A single histidine sits among the aromatic and acidic side chains of this site on the glycine cleavage system H protein from Bacteroidota. The binder is an antibody Fv. Every structure and outcome here is computed, and none comes from measurement.

Target sequence: MELPKDLHYFKEHTWVRIENKTATVGITAFAQKELGEIVYVDLPNVNHNFKQDEVFGSVEAIKTVSDLFMPLSGKIIETNEQLLKEPTLVNSNPFDNGWMVKIEIEDLRETENLLTAEQYAQLNN

Starting design: VH: EVQLVQSGAEVKKPGSSVKVSCKASGYTLDDYIDHWVRQAPGQGLEWIGEIDTDRGEAKYNQKFKDRATLTVDKSTSTAYMELSSLRSEDTAVYYCARSPSRRQRSPFPVWGQGTLVTVSS VL: DIQMTQSPSSVSASVGDRVTITCKASQSVSIYLAWYQQKPGKSPKLLIYKVGNLQSGVPSRFSDSGSGTDFTLTISSLQPEDFATYFCQQYNNYPRTFGGGTKVEIK

The two are predicted to dock like this:
């Protein structure tokens, strides 16, 4: 699977699309492939704050569960409500309709801890 | 709507075992996680472990790992907790509780009425 | 194991009072904290979960706040049926652990 070059990536298999002081967050195509079919996505309410690398939710597949790690510190401003009805969007469209949360970024300097598509690909071998 | 009904109170001698049952009454066809929690007199709540009916997998608090056994009989919608090598400090009310299956992080929305287990000589 | 420390251990209060109970975790539990009410001789009853999520049938005078290690349960105007013991529980990590409880009693 190809990794969009315009995204940033995090070591815990989340992707980040940064737009000014906000970001959209989801899991990579690699992560959803390793998990298999997603049956439930547990996301926080809006207005909760999370620090970089903090667990903010979980993705639950048929036989396994994975934590969701926040790639940048921020406040949840939106969640993808379509995942309540169709969690398999995470499988079929991980980088677009399969997005999970939007955040108001607390500290843009944390982007220095993110990976490019090339750097992320090297981690997965 | 779902109620959890536990077996009756038990008096046991040290060194013996106890097996507490927890049966759902009312309508339920979905898989779930059955949790066991105890409350000793004058103490708080202590999680013993859980069993996922979908996977048949149990997880235990390390404190109880060698003495507790959790099982489920899906055909009767009944969960069991067996505690062996009983000691006087095992005297407590034992609760079952239920959460949805396939939820890594879920509180306990449904509780049984509790079963008093008294361990005395 | 994550230690959950509740304070105070007891509160004397009157009907209509605002009651605040705190719960502190020894390490971050994110937002995965629940509050339970327990009356003498009864099983615990879930009040609030995942910070800000009121269980169905629980009155709106109950609310909570916090994240990470520090959490608060608030009863905005205490009612006669609210005299009980309250427990927090973290469910971020295994084993699941509970606070020691806070008894709310009549002044």
């Amino acid at each position: 699977m190809e990794l969009p070059k315009d995204l940033h990536y995090f070591k815990e298999h989340t992707w980040v699309r940064i737009e000014n002081k906000t970001a959209t967050v989801g899991i990579t195509a690699f992560a959803q492939k390793e998990l298999g079919e997603i049956v439930y996505v547990d996301l926080p309410n809006v207005n909760h704050n999370f620090k970089q690398d903090e667990v903010f939710g979980s993705v639950e597949a048929i036989k396994t569960v994975s934590d969701l790690f926040m790639p940048l510190s921020g406040k949840i401003i939106e969640t993808n409500e379509q995942l309540l009805k169709e969690p398999t969007l995470v499988n079929s469209n991980p980088f677009d309709n399969g997005w999970m949360v939007k955040i108001e970024i607390e500290d843009l300097r944390e982007t220095e801890n993110l990976l490019t598509a090339e750097q992320y690909a090297q981690l997965n071998n | 709507e779902v109620q959890l009904v536990q077996s009756g109170a038990e008096v046991k001698k040290p060194g013996s075992s106890v097996k507490v049952s927890c049966k759902a009454s009312g309508y339920t066809l979905d898989d779930y996680i059955d949790h066991w929690v105890r409350q000793a007199p004058g103490q708080g709540l202590e999680w013993i472990g859980e069993i996922d009916t979908d996977r048949g997998e149990a997880k235990y608090n390390q404190k109880f790992k060698d003495r507790a056994t959790l099982t489920v009989d899906k055909s009767t919608s009944t969960a069991y907790m067996e505690l062996s090598s009983l000691r006087s400090e095992d005297t407590a009310v034992y609760y079952c509780a239920r959460s949805p299956s396939r939820r890594q992080r879920s509180p306990f929305p449904v509780w049984g009425q509790g079963t008093l287990v008294t361990v005395s000589s | 194991d994550i230690q959950m420390t509740q304070s105070p251990s007891s509160v004397s209060a009157s009907v209509g009072d605002r009651v605040t109970i705190t719960c502190k975790a020894s390490q971050s539990v994110s937002i995965y904290l629940a509050w339970y009410q327990q009356k003498p001789g009864k099983s615990p009853k879930l009040l609030i979960y995942k910070v800000g999520n009121l269980q169905s049938g629980v009155p709106s005078r109950f609310s909570d706040s916090g994240s990470g290690t520090d959490f608060t349960l608030t009863i905005s105007s205490l009612q006669p049926e609210d005299f009980a013991t309250y427990f927090c529980q973290q469910y971020n990590n295994y084993p699941r652990t509970f606070g020691g409880g806070t008894k709310v009693e009549i002044k």

H: and L: mark the antibody's heavy and light chains, each numbered sequentially, and residues without a prefix belong to the target. Each variant is compared with the parent sequence, the best design so far.

## Variant 1

Q: Does H:Q104R/H:P109E hurt or help predicted binding?

A: It helps, and both substitutions carry forward. H:Q104 hydrogen-bonds to E60 and D67 and lies against V65. The arginine instead forms a salt bridge with D67 and a hydrogen bond to the V65 backbone, while H:R102 settles against E60. H:109 has no lasting contact either way. Charge pairing may contribute, but neither substitution is tested alone.

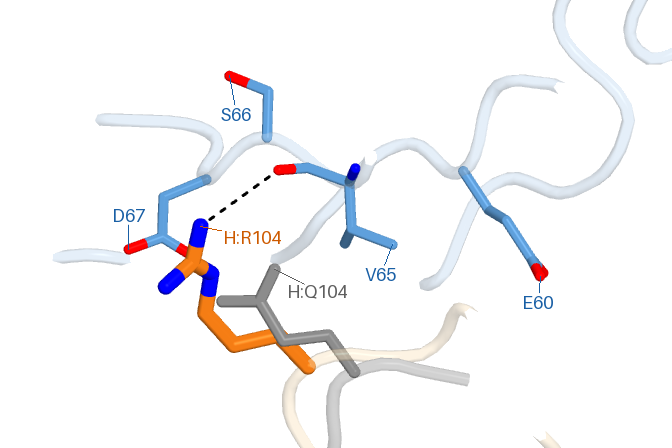
H:Q104R near E60, V65 and D67, with the old side chain gray, the new one orange and target residues blue. These views use one predicted model apiece and draw its polar contacts as dashes; some don't hold up in repeat predictions, and the text doesn't count them.

## Variant 2

Q: How does predicted affinity change with L:V51P?

A: It falls sharply. L:V51 rests against H48 and hydrogen-bonds to it through its backbone, whereas the variant cannot be placed reliably. Proline lacks an amide hydrogen and restricts the backbone, which may disrupt this arrangement.

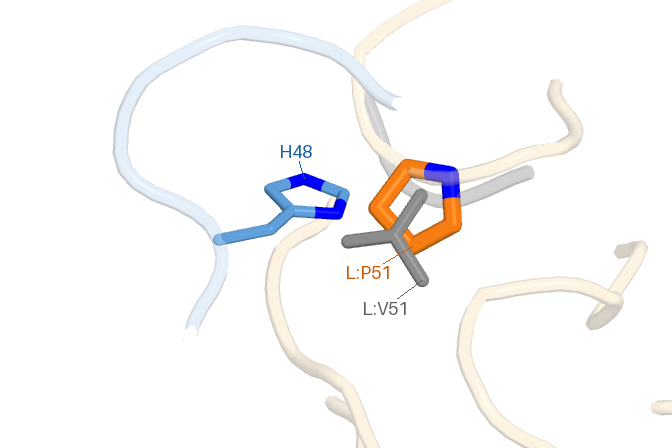
L:V51P beside target H48.

## Variant 3

Q: Does L:I31W/L:Y32I give better predicted affinity than the parent sequence has?

A: No, far poorer. L:I31 nestles among P44, H48 and F50, and L:Y32 hydrogen-bonds to the G57 backbone. No dependable complex emerges for the variant. Tryptophan may be too bulky, and isoleucine lacks tyrosine's hydroxyl, so either could be responsible.

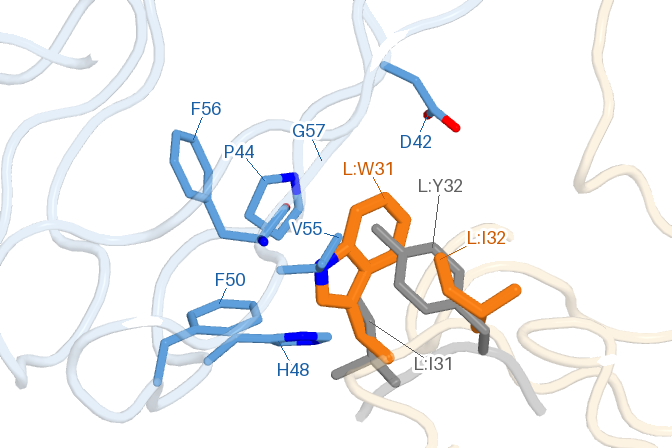
L:I31W/L:Y32I with target P44, H48, F50 and G57.

## Variant 4

Q: Is H:R104Q/L:N92Y predicted to help or hurt binding?

A: It helps, and both substitutions are kept. Returning to glutamine gives up the salt bridge to D67 and leaves contact with V65. L:Y92 lies against V55, where asparagine has no steady partner. The added hydrophobic contact plausibly outweighs the lost charge pair, though the two effects are not separated.

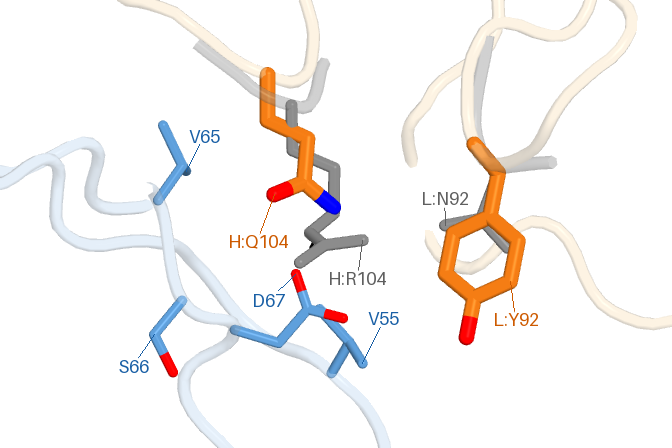
H:R104Q/L:N92Y with target V55, V65 and D67.

## Variant 5

Q: What happens to predicted affinity with L:G52T?

A: It falls. Glycine only grazes N45, and threonine hydrogen-bonds to it, but neighbouring L:V51 loses its backbone bond to H48. The branched side chain may shift the loop, trading one bond for a less useful one.

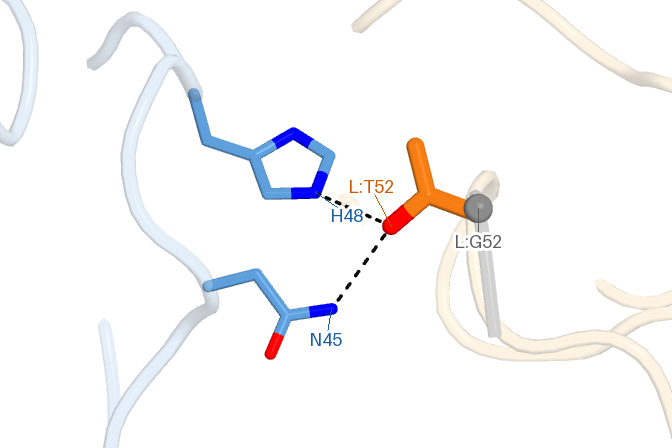
L:G52T near target N45 and H48.

## Variant 6

Q: Does L:K50R improve on the parent sequence's predicted affinity?

A: No, it is much poorer. Arginine keeps the salt bridge with D42 but loses lysine's hydrogen bond to the L43 backbone, and L:I31 comes away from P44. Charge alone seems insufficient here, and lysine's compact tip probably fits better.

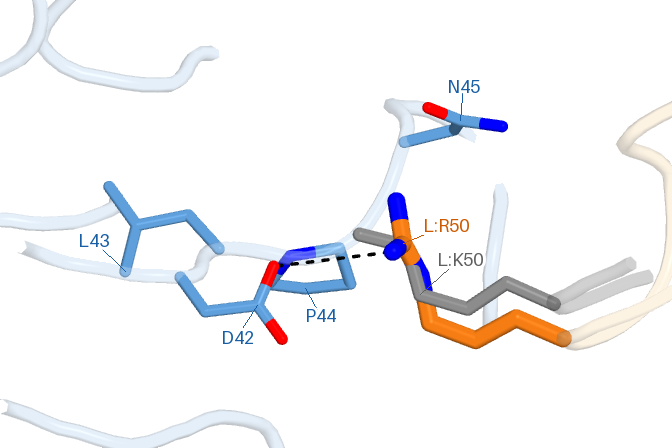
L:K50R with target D42, L43 and P44.

## Variant 7

Q: Does H:D52Y hurt or help modelled binding?

A: It helps, and joins the parent sequence. Neither residue holds a target contact, so the cause is unclear. Elsewhere, H:R105 gains packing against V65, L:S30 against V55 and L:Y32 against D42, while L:Y92 leaves V55. The effect may be an indirect adjustment of the interface.

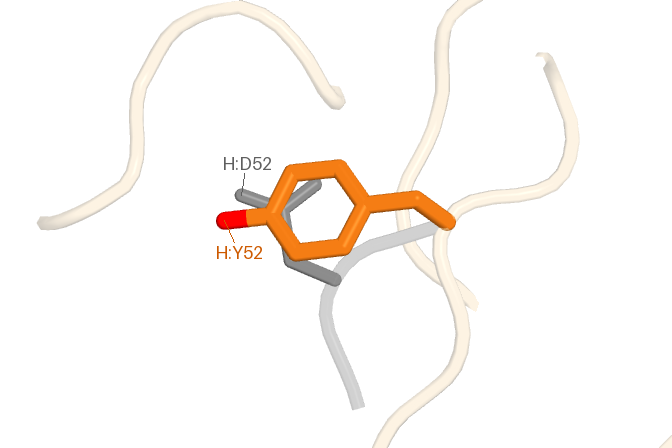
H:D52Y, with no target residue near enough to draw.

## Variant 8

Q: How does L:K50Q/L:Y92H affect predicted affinity?

A: It drops steeply. In the parent sequence, L:K50 engages D42 and L43, and L:Y92 now rests on D67 and hydrogen-bonds to it. The variant has no convincing bound structure. Neutral glutamine cannot form the salt bridge, and histidine may not reach D67.

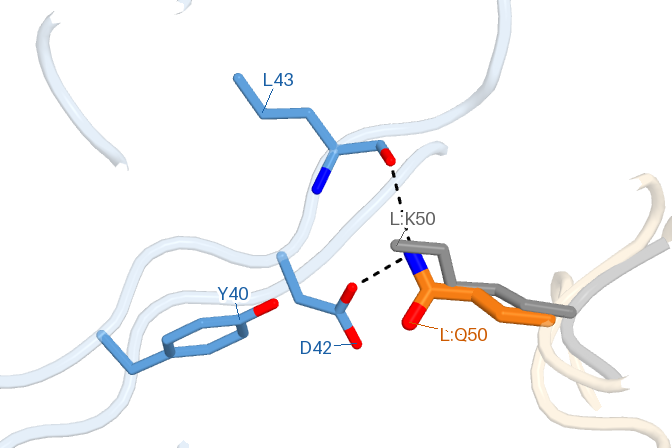
L:K50Q with target Y40, D42 and L43.

## Variant 9

Q: Is predicted affinity better with H:R102H/L:S30I than with the parent sequence?

A: No, far poorer. H:102 goes from brushing E60 to lying against V39. L:30 exchanges its packing and hydrogen bond at V55 for contact with F50 and E54. Although L:I31 gains H48, L:Y32 loses D42 and H:R105 loses V65. The new packing apparently fails to make up for these losses.

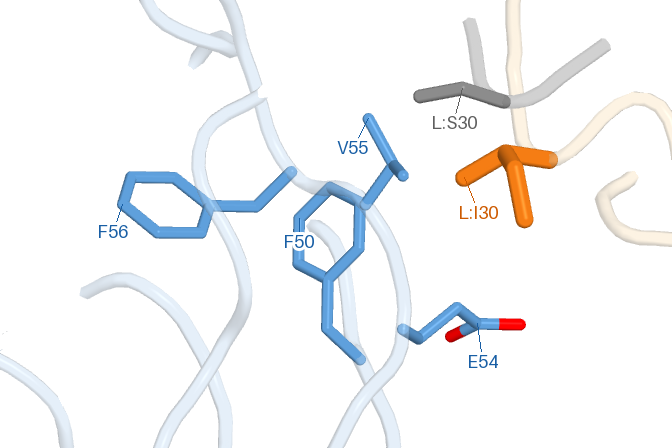
L:S30I among target F50, E54 and V55.

## Variant 10

Q: Is H:R55D/H:Q104F expected to hurt or help binding?

A: It helps, and both substitutions carry forward. Phenylalanine keeps the backbone hydrogen bond to E60 and extends packing from V65 alone to E60, K63 and T64 as well. H:D55 just skims K63, where arginine has no stable contact. The ring's broad surface is a likely explanation, but the charge reversal near K63 may also contribute.

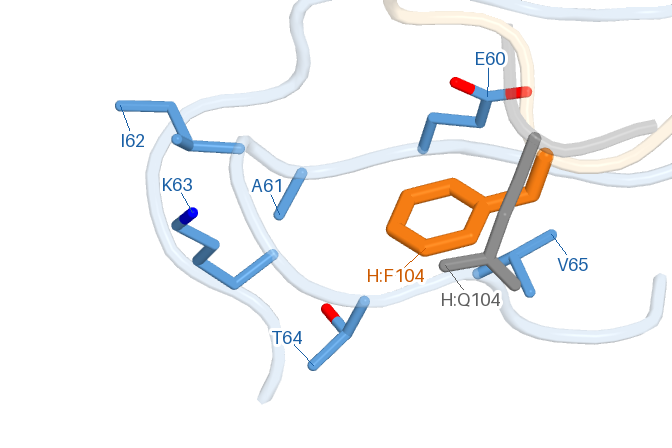
H:Q104F with target E60, K63, T64 and V65.

## Variant 11

Q: What change in predicted affinity follows L:G52S/L:Y92F?

A: It falls a long way. Lacking the hydroxyl, L:F92 lies against V55 and no longer engages D67. L:S52, like glycine, hardly meets N45, and L:S67 loses its hydrogen bond to E54. The missing polar contacts probably matter, though either substitution could drive the decline.

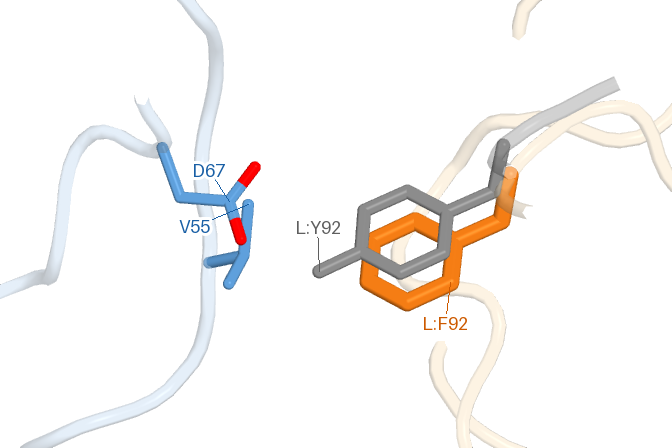
L:Y92F with target V55 and D67.

## Variant 12

Q: Does H:R103T give better computed affinity than the parent sequence has?

A: No, much poorer. Threonine still touches Y40, but arginine's salt bridge with E60 disappears, suggesting that this charge pair is important.

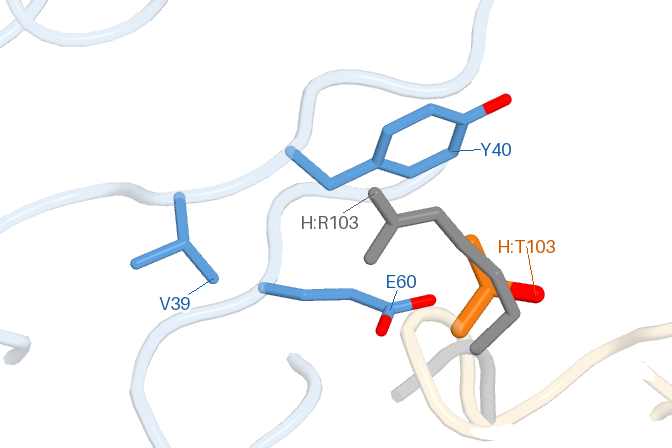
H:R103T near target V39, Y40 and E60.

## Variant 13

Q: Does L:S30D/L:Y92L help or hurt predicted binding?

A: It hurts badly. The parent sequence hydrogen-bonds to the V55 backbone through L:S30 and to D67 through L:Y92, while the variant's placement is uncertain. Aspartate may be repelled by this acidic surface, and leucine's side chain cannot hydrogen-bond.

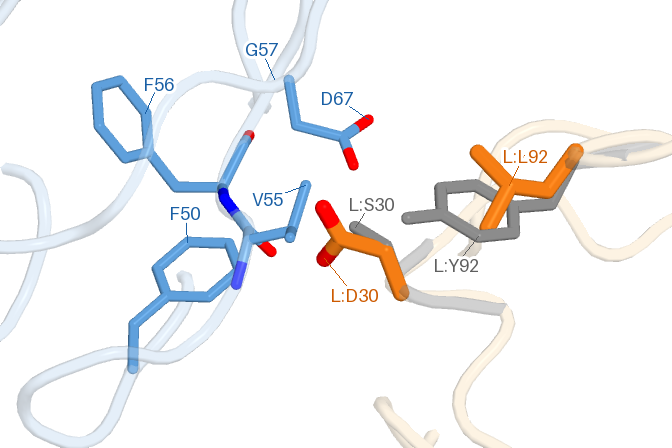
L:S30D/L:Y92L laid onto the parent sequence's pose, with target F50, V55 and D67.

## Variant 14

Q: How does predicted affinity respond to L:Y32L/L:G52E?

A: It falls sharply. L:Y32 lies against D42 and hydrogen-bonds to both D42 and S58, while L:G52 grazes N45. The variant yields no trustworthy complex. Leucine cannot reproduce those side-chain bonds, and glutamate may crowd the loop or add unwelcome charge.

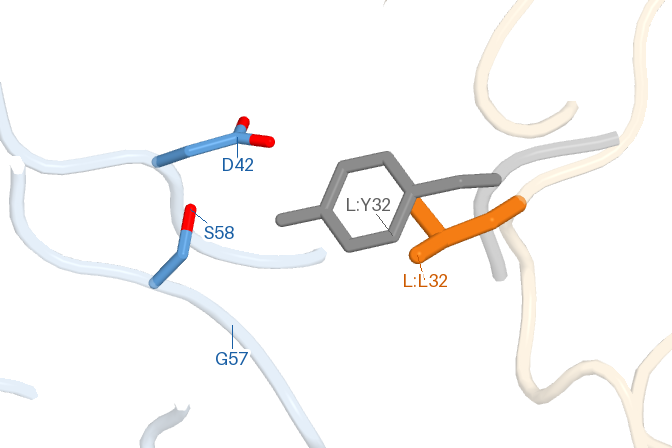
L:Y32L with target D42, G57 and S58.

## The resulting design

Variant 10 is best overall, with far better predicted binding than the start. It carries H:D52Y/H:R55D/H:Q104F/H:P109E/L:N92Y.

Final sequence: VH: EVQLVQSGAEVKKPGSSVKVSCKASGYTLDDYIDHWVRQAPGQGLEWIGEIYTDDGEAKYNQKFKDRATLTVDKSTSTAYMELSSLRSEDTAVYYCARSPSRRFRSPFEVWGQGTLVTVSS VL: DIQMTQSPSSVSASVGDRVTITCKASQSVSIYLAWYQQKPGKSPKLLIYKVGNLQSGVPSRFSDSGSGTDFTLTISSLQPEDFATYFCQQYYNYPRTFGGGTKVEIK

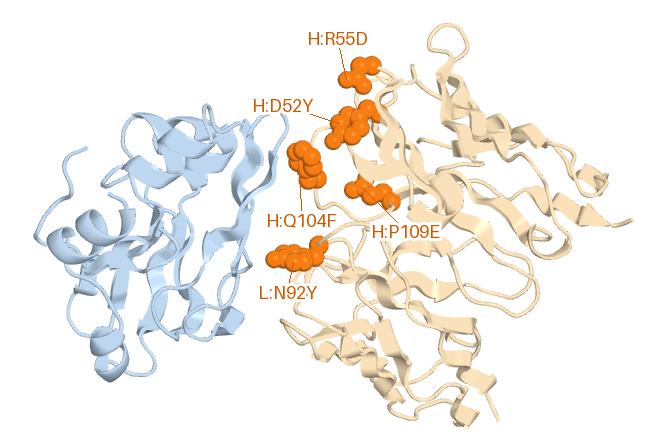
The whole final complex, with the target pale blue, the binder pale orange and side chains that differ from the start as orange spheres.

## What this target wants

The predictions favor positive side chains facing the target's acids: L:K50 at D42, H:R103 at E60 and H:R105 at D67. H:E57 supplies the opposite pairing with K63. They also favor hydroxyl-bearing residues, with L:S30 at the V55 backbone, L:Y32 at D42 and S58, and L:Y92 at D67. Hydrophobic packing comes from L:I31 against P44 and F50, L:V51 against H48, and an aromatic ring at H:104 across E60 and K63 to V65.

Single substitutions argue against arginine at L:50, proline at L:51, and threonine at L:52 or H:103. Paired substitutions suggest, less firmly, keeping glycine at L:52, avoiding extra bulk at L:31 and preserving those hydroxyls. In these models, a new contact is best judged together with whatever it displaces.